This site on a NUDIX hydrolase from an unclassified Cognatishimia posed a problem of mixed chemistry. A strand carrying both greasy and polar side chains ran into an acidic loop, and a second loop nearby set a proline beside an aspartate. A binder had to cover the nonpolar surface without leaving polar groups stripped of water and unpaired.

Target sequence: MSVGPTPGAIAMLLHAGQFLLVKRGKDPGRGLWGFPGGHVEPGETATQAALRELTEETGVHAKALGVLTELTVKLHDSDGRVTHNYRIKAIACVYQSGTPVAADDAAAAEWVRSEDLLHGTRPLHPDVIAVARLRLEQDWG

Starting nanobody sequence: EVQLVESGGGVVQPGGSLRLSCVASRISIRDSAMAWYRQTPGNQRDWLATIGVLGGTNYADSVKGRFTVSRDNAKNTVYLQMNSLRPEDTALYYCRDEYGLYWGQGTLVTVSS

Here is the predicted structure of the unmutated complex.
Amino acid sequence: MSVGPTPGAIAMLLHAGQFLLVKRGKDPGRGLWGFPGGHVEPGETATQAALRELTEETGVHAKALGVLTELTVKLHDSDGRVTHNYRIKAIACVYQSGTPVAADDAAAAEWVRSEDLLHGTRPLHPDVIAVARLRLEQDWG
Amino acid sequence: EVQLVESGGGVVQPGGSLRLSCVASRISIRDSAMAWYRQTPGNQRDWLATIGVLGGTNYADSVKGRFTVSRDNAKNTVYLQMNSLRPEDTALYYCRDEYGLYWGQGTLVTVSS
């Protein structure tokens, strides 16, 4: 029996050549850096969830530009059973206001230059660099 | 029981190349982030490279530019191409599902003159 998909959303906020990243404060992935985000709550769209999580985790406000991509990520136990099944929409965002202050479940929040994200040694969630490249390669205006 | 089987290790001279393979059984790696680690005696396993479900890669500074991780989901296999090998690359090499709870047996790489 497979675990049904859990819908999630992340906010891909690029501003002045910098991505807004948060350090995860809880498991799974405690201590890894990635885009603000979380579960899509009942009655929410993925876009609404991404913007809500961005503000809750960082205090920053943004507008959504559209869905950049969708990921499926599954985790398995040693018997091969699916223990986690995430379906995540990545939402391209544009900055409106606020200075990042880590809040809610985030341990830290920082603007990170795209070059440092792509080529640095910051411990990142898987595919963070791939999603960042997609954001940079597409003309979102 | 899930198995990750590493192969392709061996003895090589400094400056040489090796291609490691990791074949998974009883899971599909298609929707999993996969990683390579290495370990020398008496030390913790060191992360080397990760390849995500979108094919995005991330490397430790010690191997960036010399090692390349890739995946072939149809063969349920992850690869590590190792170029410009150095004596300090001598280690037991492991693959894993990045957030998984299990390790393979590893494949030994020895770089010696």

All structures and binding outcomes described here came from computational prediction, not from measurement. Residues are numbered sequentially along each chain, without an antibody numbering scheme. Each mutant was made from the reference, meaning the best design up to that point, and compared with it.

At the outset, the binder's CDR1 lay along the target strand from T72 to H76, while CDR2 met target L71, V73, P126 and D127. CDR3 reached target L75, H125, D77 and S78.

## Mutant 1: G56R

Predicted affinity after G56R, in CDR2, stood below that of the reference. The glycine had only grazed target D127 and A130, and the mutant could not be placed on the target with confidence. Arginine might seem a natural partner for an aspartate, but its long side chain may have been hard to accommodate here. Glycine was kept.

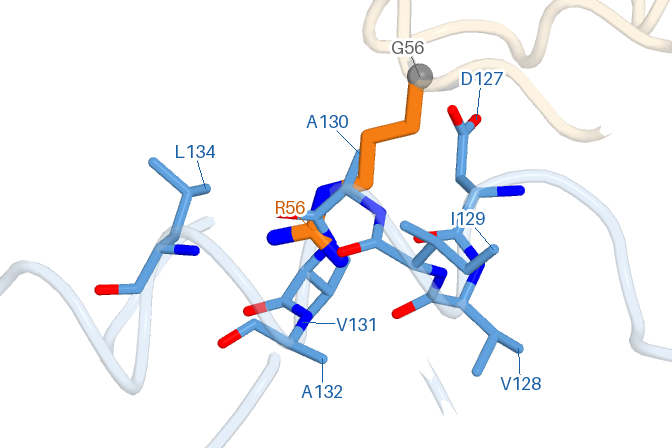
G56R laid onto the reference pose near target D127, I129 and A130, with the old side chain gray, the new one orange and target residues blue. Only one of the repeated predictions is pictured each time, with dashes for its possible hydrogen bonds; the text goes by what most predictions agree on, which may be fewer bonds.

## Mutant 2: I27H

For I27H, in CDR1, the prediction was a decline from the reference. Isoleucine had rested against target H76 and G80, whereas histidine yielded no reliable pose. The more polar imidazole may have been a poor substitute for a hydrocarbon surface, and the mutation was dropped.

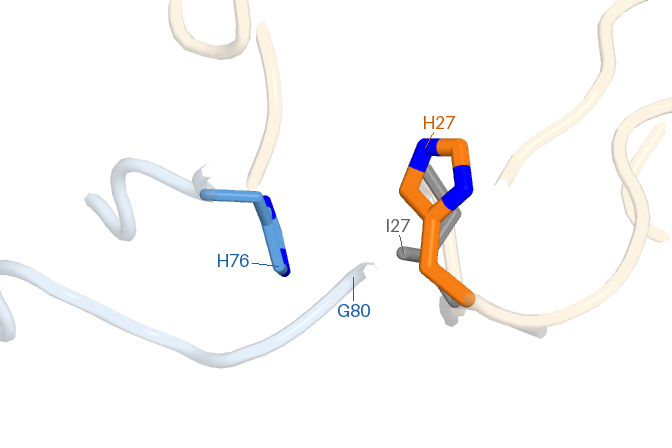
I27H beside target H76 and G80.

## Mutant 3: S28G

Set against the reference, the S28G mutant was about indistinguishable in predicted binding. This CDR1 position only brushed target H76, whether it held serine or glycine, so the hydroxyl apparently contributed little. Serine stayed.

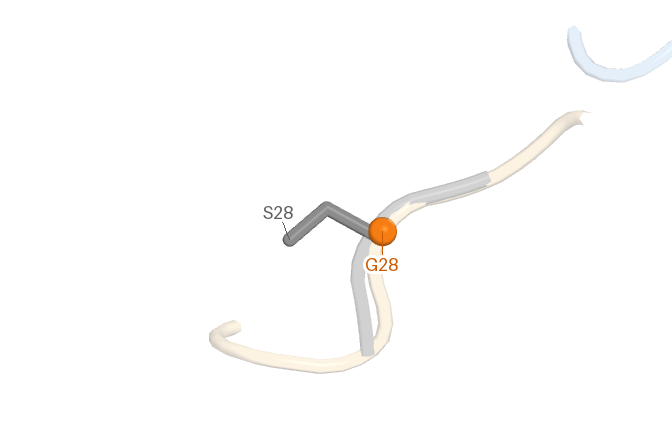
S28G, with no target residue close enough to be drawn.

## Mutant 4: I27Y

I27Y in the binder strengthened predicted binding. Tyrosine kept the contact with target H76 but gave up the one with G80. Its broad ring plausibly suited the histidine, offering more nonpolar surface than an imidazole would.

The rest of the interface also shifted. Binder Y99 gained packing against target V73, and binder Y102 now lay against H76 and hydrogen-bonded to its backbone. Meanwhile, binder S32 lost its hydrogen bond to the target K74 backbone, and Y99 lost its bond to H125. The benefit may therefore have come partly from this resettling. The mutant became the reference.

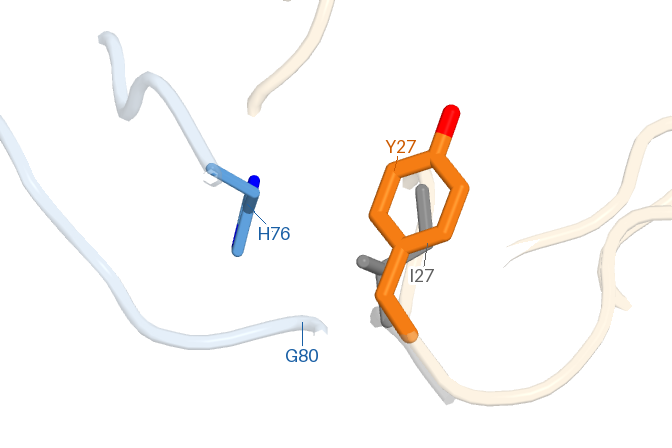
I27Y beside target H76 and G80.

## Mutant 5: S32Y

With S32Y, in CDR1, modelled affinity fell far below that of the reference. Serine had made only glancing contact with target K74 and H76, and tyrosine left no credible pose. Light contact need not mean spare room: so close to the strand, a large ring probably crowded the interface. The mutation was discarded.

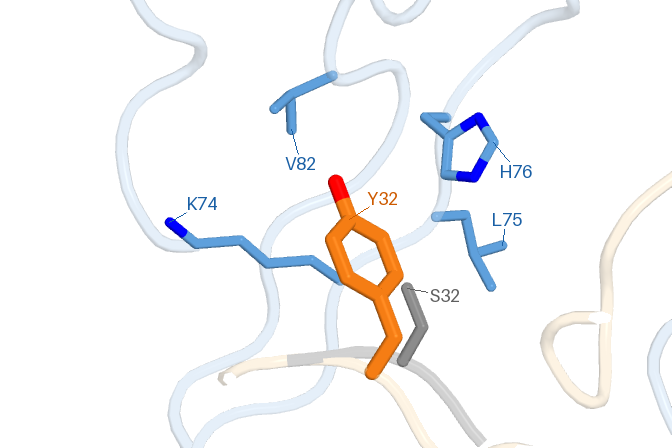
S32Y near target K74, L75, H76 and V82.

## Mutant 6: G56S

The prediction for G56S showed no real departure from the reference. Where glycine had scarcely reached the target, serine hydrogen-bonded to D127, including its backbone, and packed against D127, I129 and A130. Binder S32 also recovered its bond to the target K74 backbone.

These added contacts brought no clear gain, perhaps because new hydrogen bonds largely replace ones already made with water. Glycine was retained.

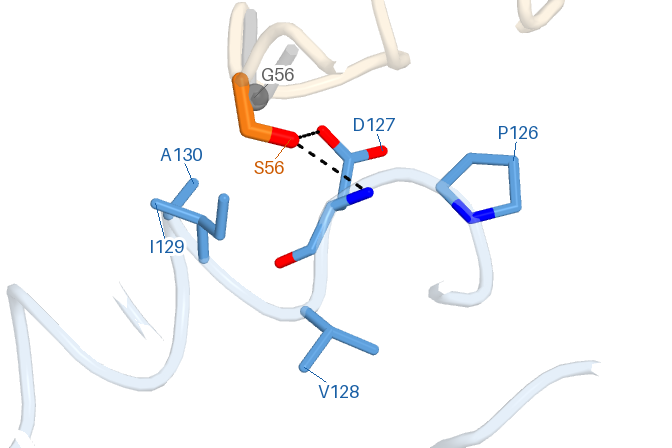
G56S near target P126, D127, I129 and A130.

## Mutant 7: D31F

The D31F mutant, altered in CDR1, proved superior to the reference in predicted binding. Aspartate had packed against target K74 and formed a salt bridge with it. Phenylalanine gave up that charge pair but spread across T72, V73 and K74, while the backbone-to-backbone hydrogen bond with K74 survived.

An exposed salt bridge is often worth little, and lysine has a long hydrocarbon stem. Covering that stem and the neighbouring strand with a ring was probably the better trade. F31 joined Y27 in the new reference.

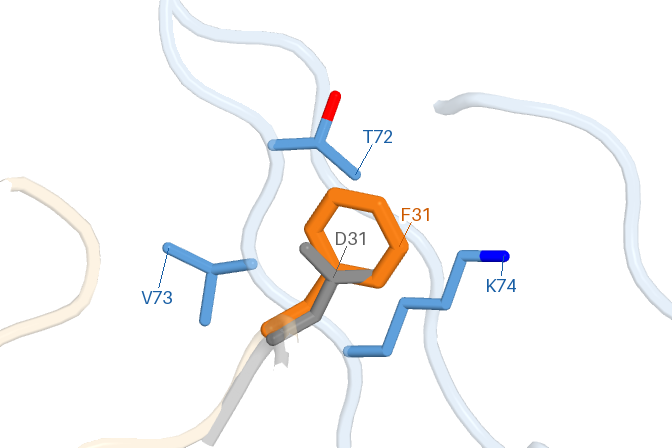
D31F against target T72, V73 and K74.

## Mutant 8: Y99V

Y99V, in the binder's CDR3, greatly weakened predicted binding. Tyrosine had touched target V73 and L75 on the strand as well as H125 and P126 on the adjacent loop. With valine, no confident placement emerged. Although hydrophobic, valine was presumably too short to span both parts of the site. Tyrosine stayed.

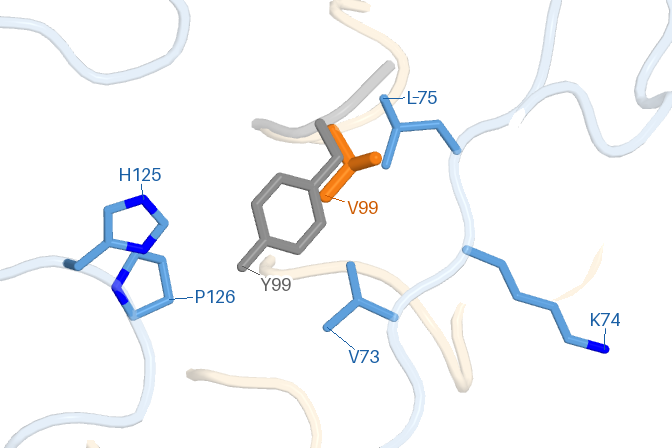
Y99V laid onto the reference pose near target V73, L75, H125 and P126.

## Mutant 9: G56S

After G56S, now made alongside F31, computed affinity stood far below that of the reference. Glycine still only skimmed target D127 and A130, but this time serine gave no dependable pose.

The same mutation had been neutral alongside D31, and the contacts did not explain the difference. Tolerance at this position may have depended on how the rest of the binder sat, or the prediction may have been fragile. Glycine remained.

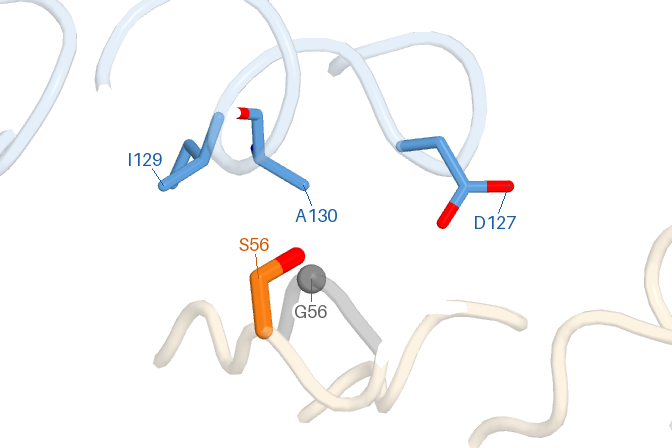
G56S near target D127, I129 and A130.

## Mutant 10: Y27I

The reversion Y27I registered a steep predicted decline from the reference. Tyrosine had lain against target H76, and restoring isoleucine left the pose uncertain. Isoleucine had supported a pose in the starting design, so it was not inherently incompatible with the site. Still, F31 evidently did not make up for the missing ring, and Y27 was kept.

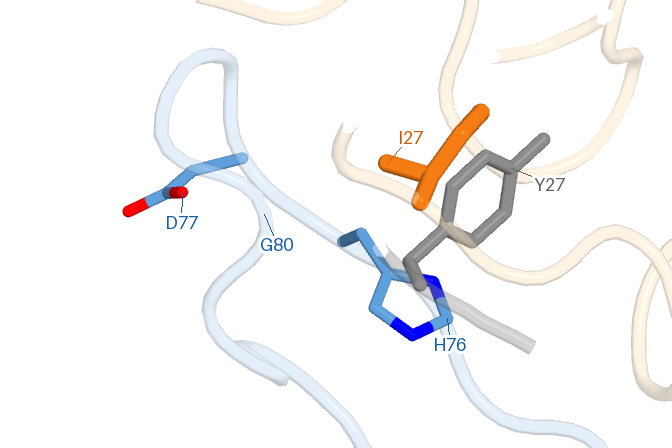
Y27I near target H76, D77 and G80.

## Mutant 11: S32Y

Compared with the reference carrying F31, the S32Y mutant was far inferior in predicted binding. As before, serine's faint contact with target K74 and H76 gave way to a complex that could not be modelled reliably. The repeat supported the inference that this position had little room for bulk. Serine was retained.

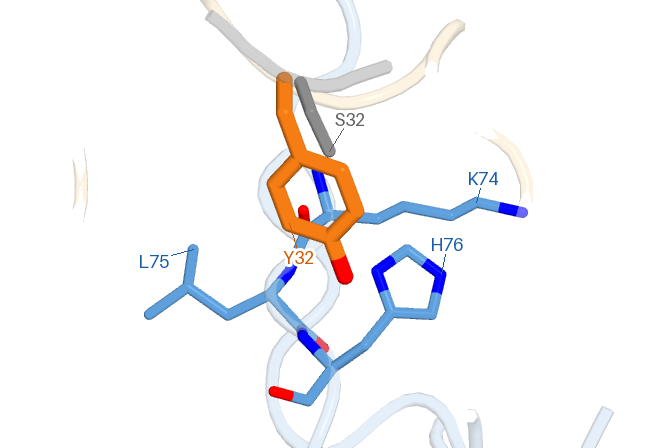
S32Y laid onto the reference pose near target K74, L75 and H76.

## Mutant 12: F31N

F31N in the binder sharply weakened modelled binding. Phenylalanine had covered target T72, V73 and K74 and shared a backbone hydrogen bond with K74; asparagine produced no convincing pose. It offered neither the ring's nonpolar surface nor the charge with which aspartate had engaged the lysine, which may explain the size of the loss. F31 stayed.

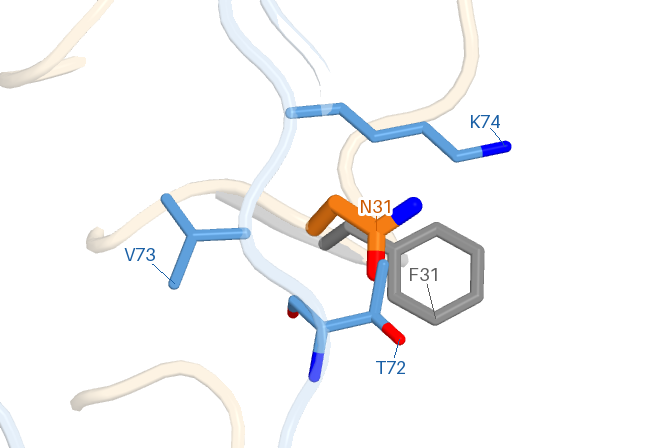
F31N laid onto the reference pose beside target T72, V73 and K74.

## Mutant 13: G52H

Expected affinity after G52H, in CDR2, lay far below that of the reference. Glycine had sat at the edge of contact with target P126 and D127, and the histidine mutant could not be confidently positioned. A ring here may have obstructed the approach of neighbouring binder V53 and L54, whose backbones bonded to D127, or distorted the CDR itself. The mutation was dropped.

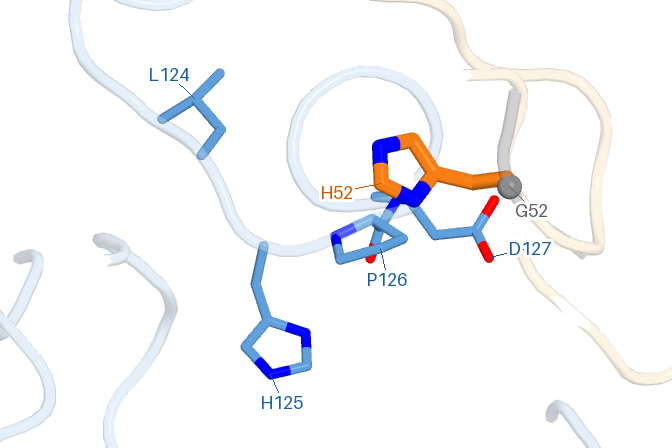
G52H laid onto the reference pose near target L124, H125, P126 and D127.

## Mutant 14: Y102H

For Y102H, in CDR3, the prediction was an improvement over the reference. Tyrosine had packed against target H76, D77 and S78 and hydrogen-bonded to their backbones. Histidine kept only the bond to the H76 backbone and the packing against D77.

The contacts alone did not account for the gain. A smaller polar ring may have fitted more comfortably beside this acidic loop. The mutant became the reference.

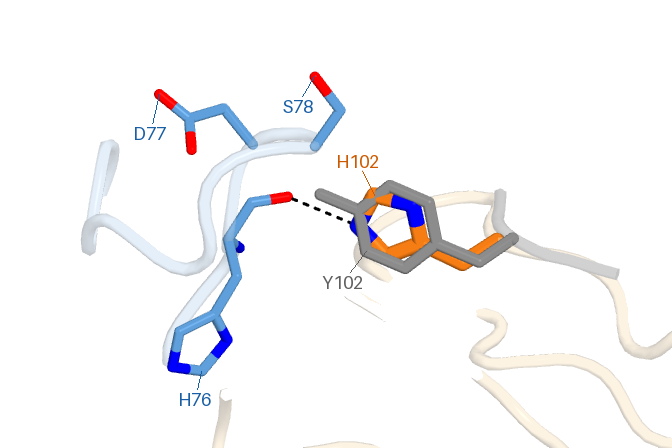
Y102H beside target H76, D77 and S78.

## Mutant 15: Y27I

When the Y27I mutant was set against the reference carrying H102, its predicted binding was inferior. The loss was milder than in the earlier reversion, and a pose was retained, with isoleucine touching target H76 as tyrosine had. Binder L54 gained contact with target A130, but binder F31 lost its packing against V73. This suggested that Y27 helped seat other parts of CDR1, and it was kept.

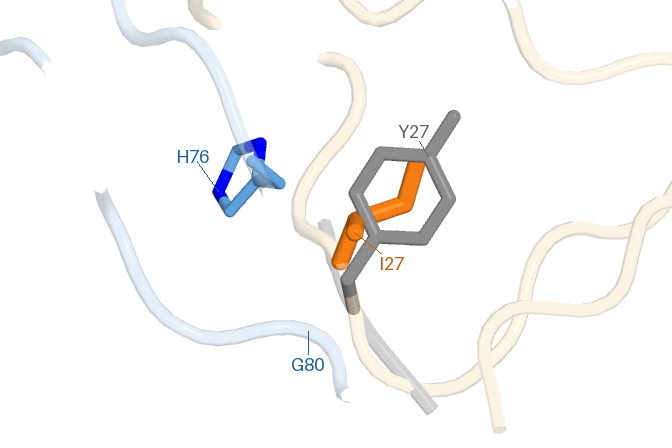
Y27I near target H76 and G80.

## The resulting design

The best design overall was mutant 14, which combined I27Y, D31F and Y102H. Its predicted binding was far better than that of the starting nanobody, though its interface was modelled with only moderate confidence.

Final nanobody sequence: EVQLVESGGGVVQPGGSLRLSCVASRYSIRFSAMAWYRQTPGNQRDWLATIGVLGGTNYADSVKGRFTVSRDNAKNTVYLQMNSLRPEDTALYYCRDEYGLHWGQGTLVTVSS

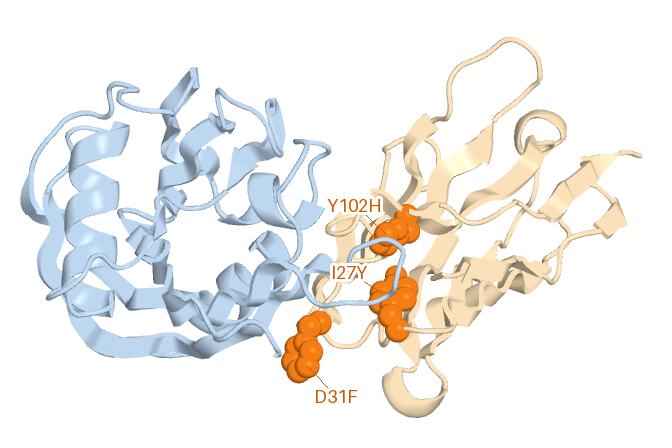
The whole final complex, with the target pale blue, the binder pale orange and side chains that differ from the start as orange spheres.

## What the target wanted

The predictions favored aromatic side chains along the target strand. Binder Y27 lay against H76, F31 covered T72 to K74 while keeping its backbone hydrogen bond, and Y99 reached across V73, L75 and P126. Beside the acidic loop, they preferred histidine to tyrosine at binder position 102, bonded to the target H76 backbone.

Other contacts supported this arrangement, although no mutation tested the side chains involved. Binder V2 paired with the backbone of target S78, binder A33 and T50 rested on P126, and the backbones of binder V53 and L54 bonded to D127.

The predictions disfavored bulk at binder positions 32, 52 and 56, where the original serine and glycines were the safest choices. They also disfavored isoleucine or histidine at 27, small polar residues at 31 and a short valine at 99. Extra hydrogen bonds or a salt bridge did not by themselves signal stronger predicted binding; well-placed rings with small residues nearby appeared to matter more.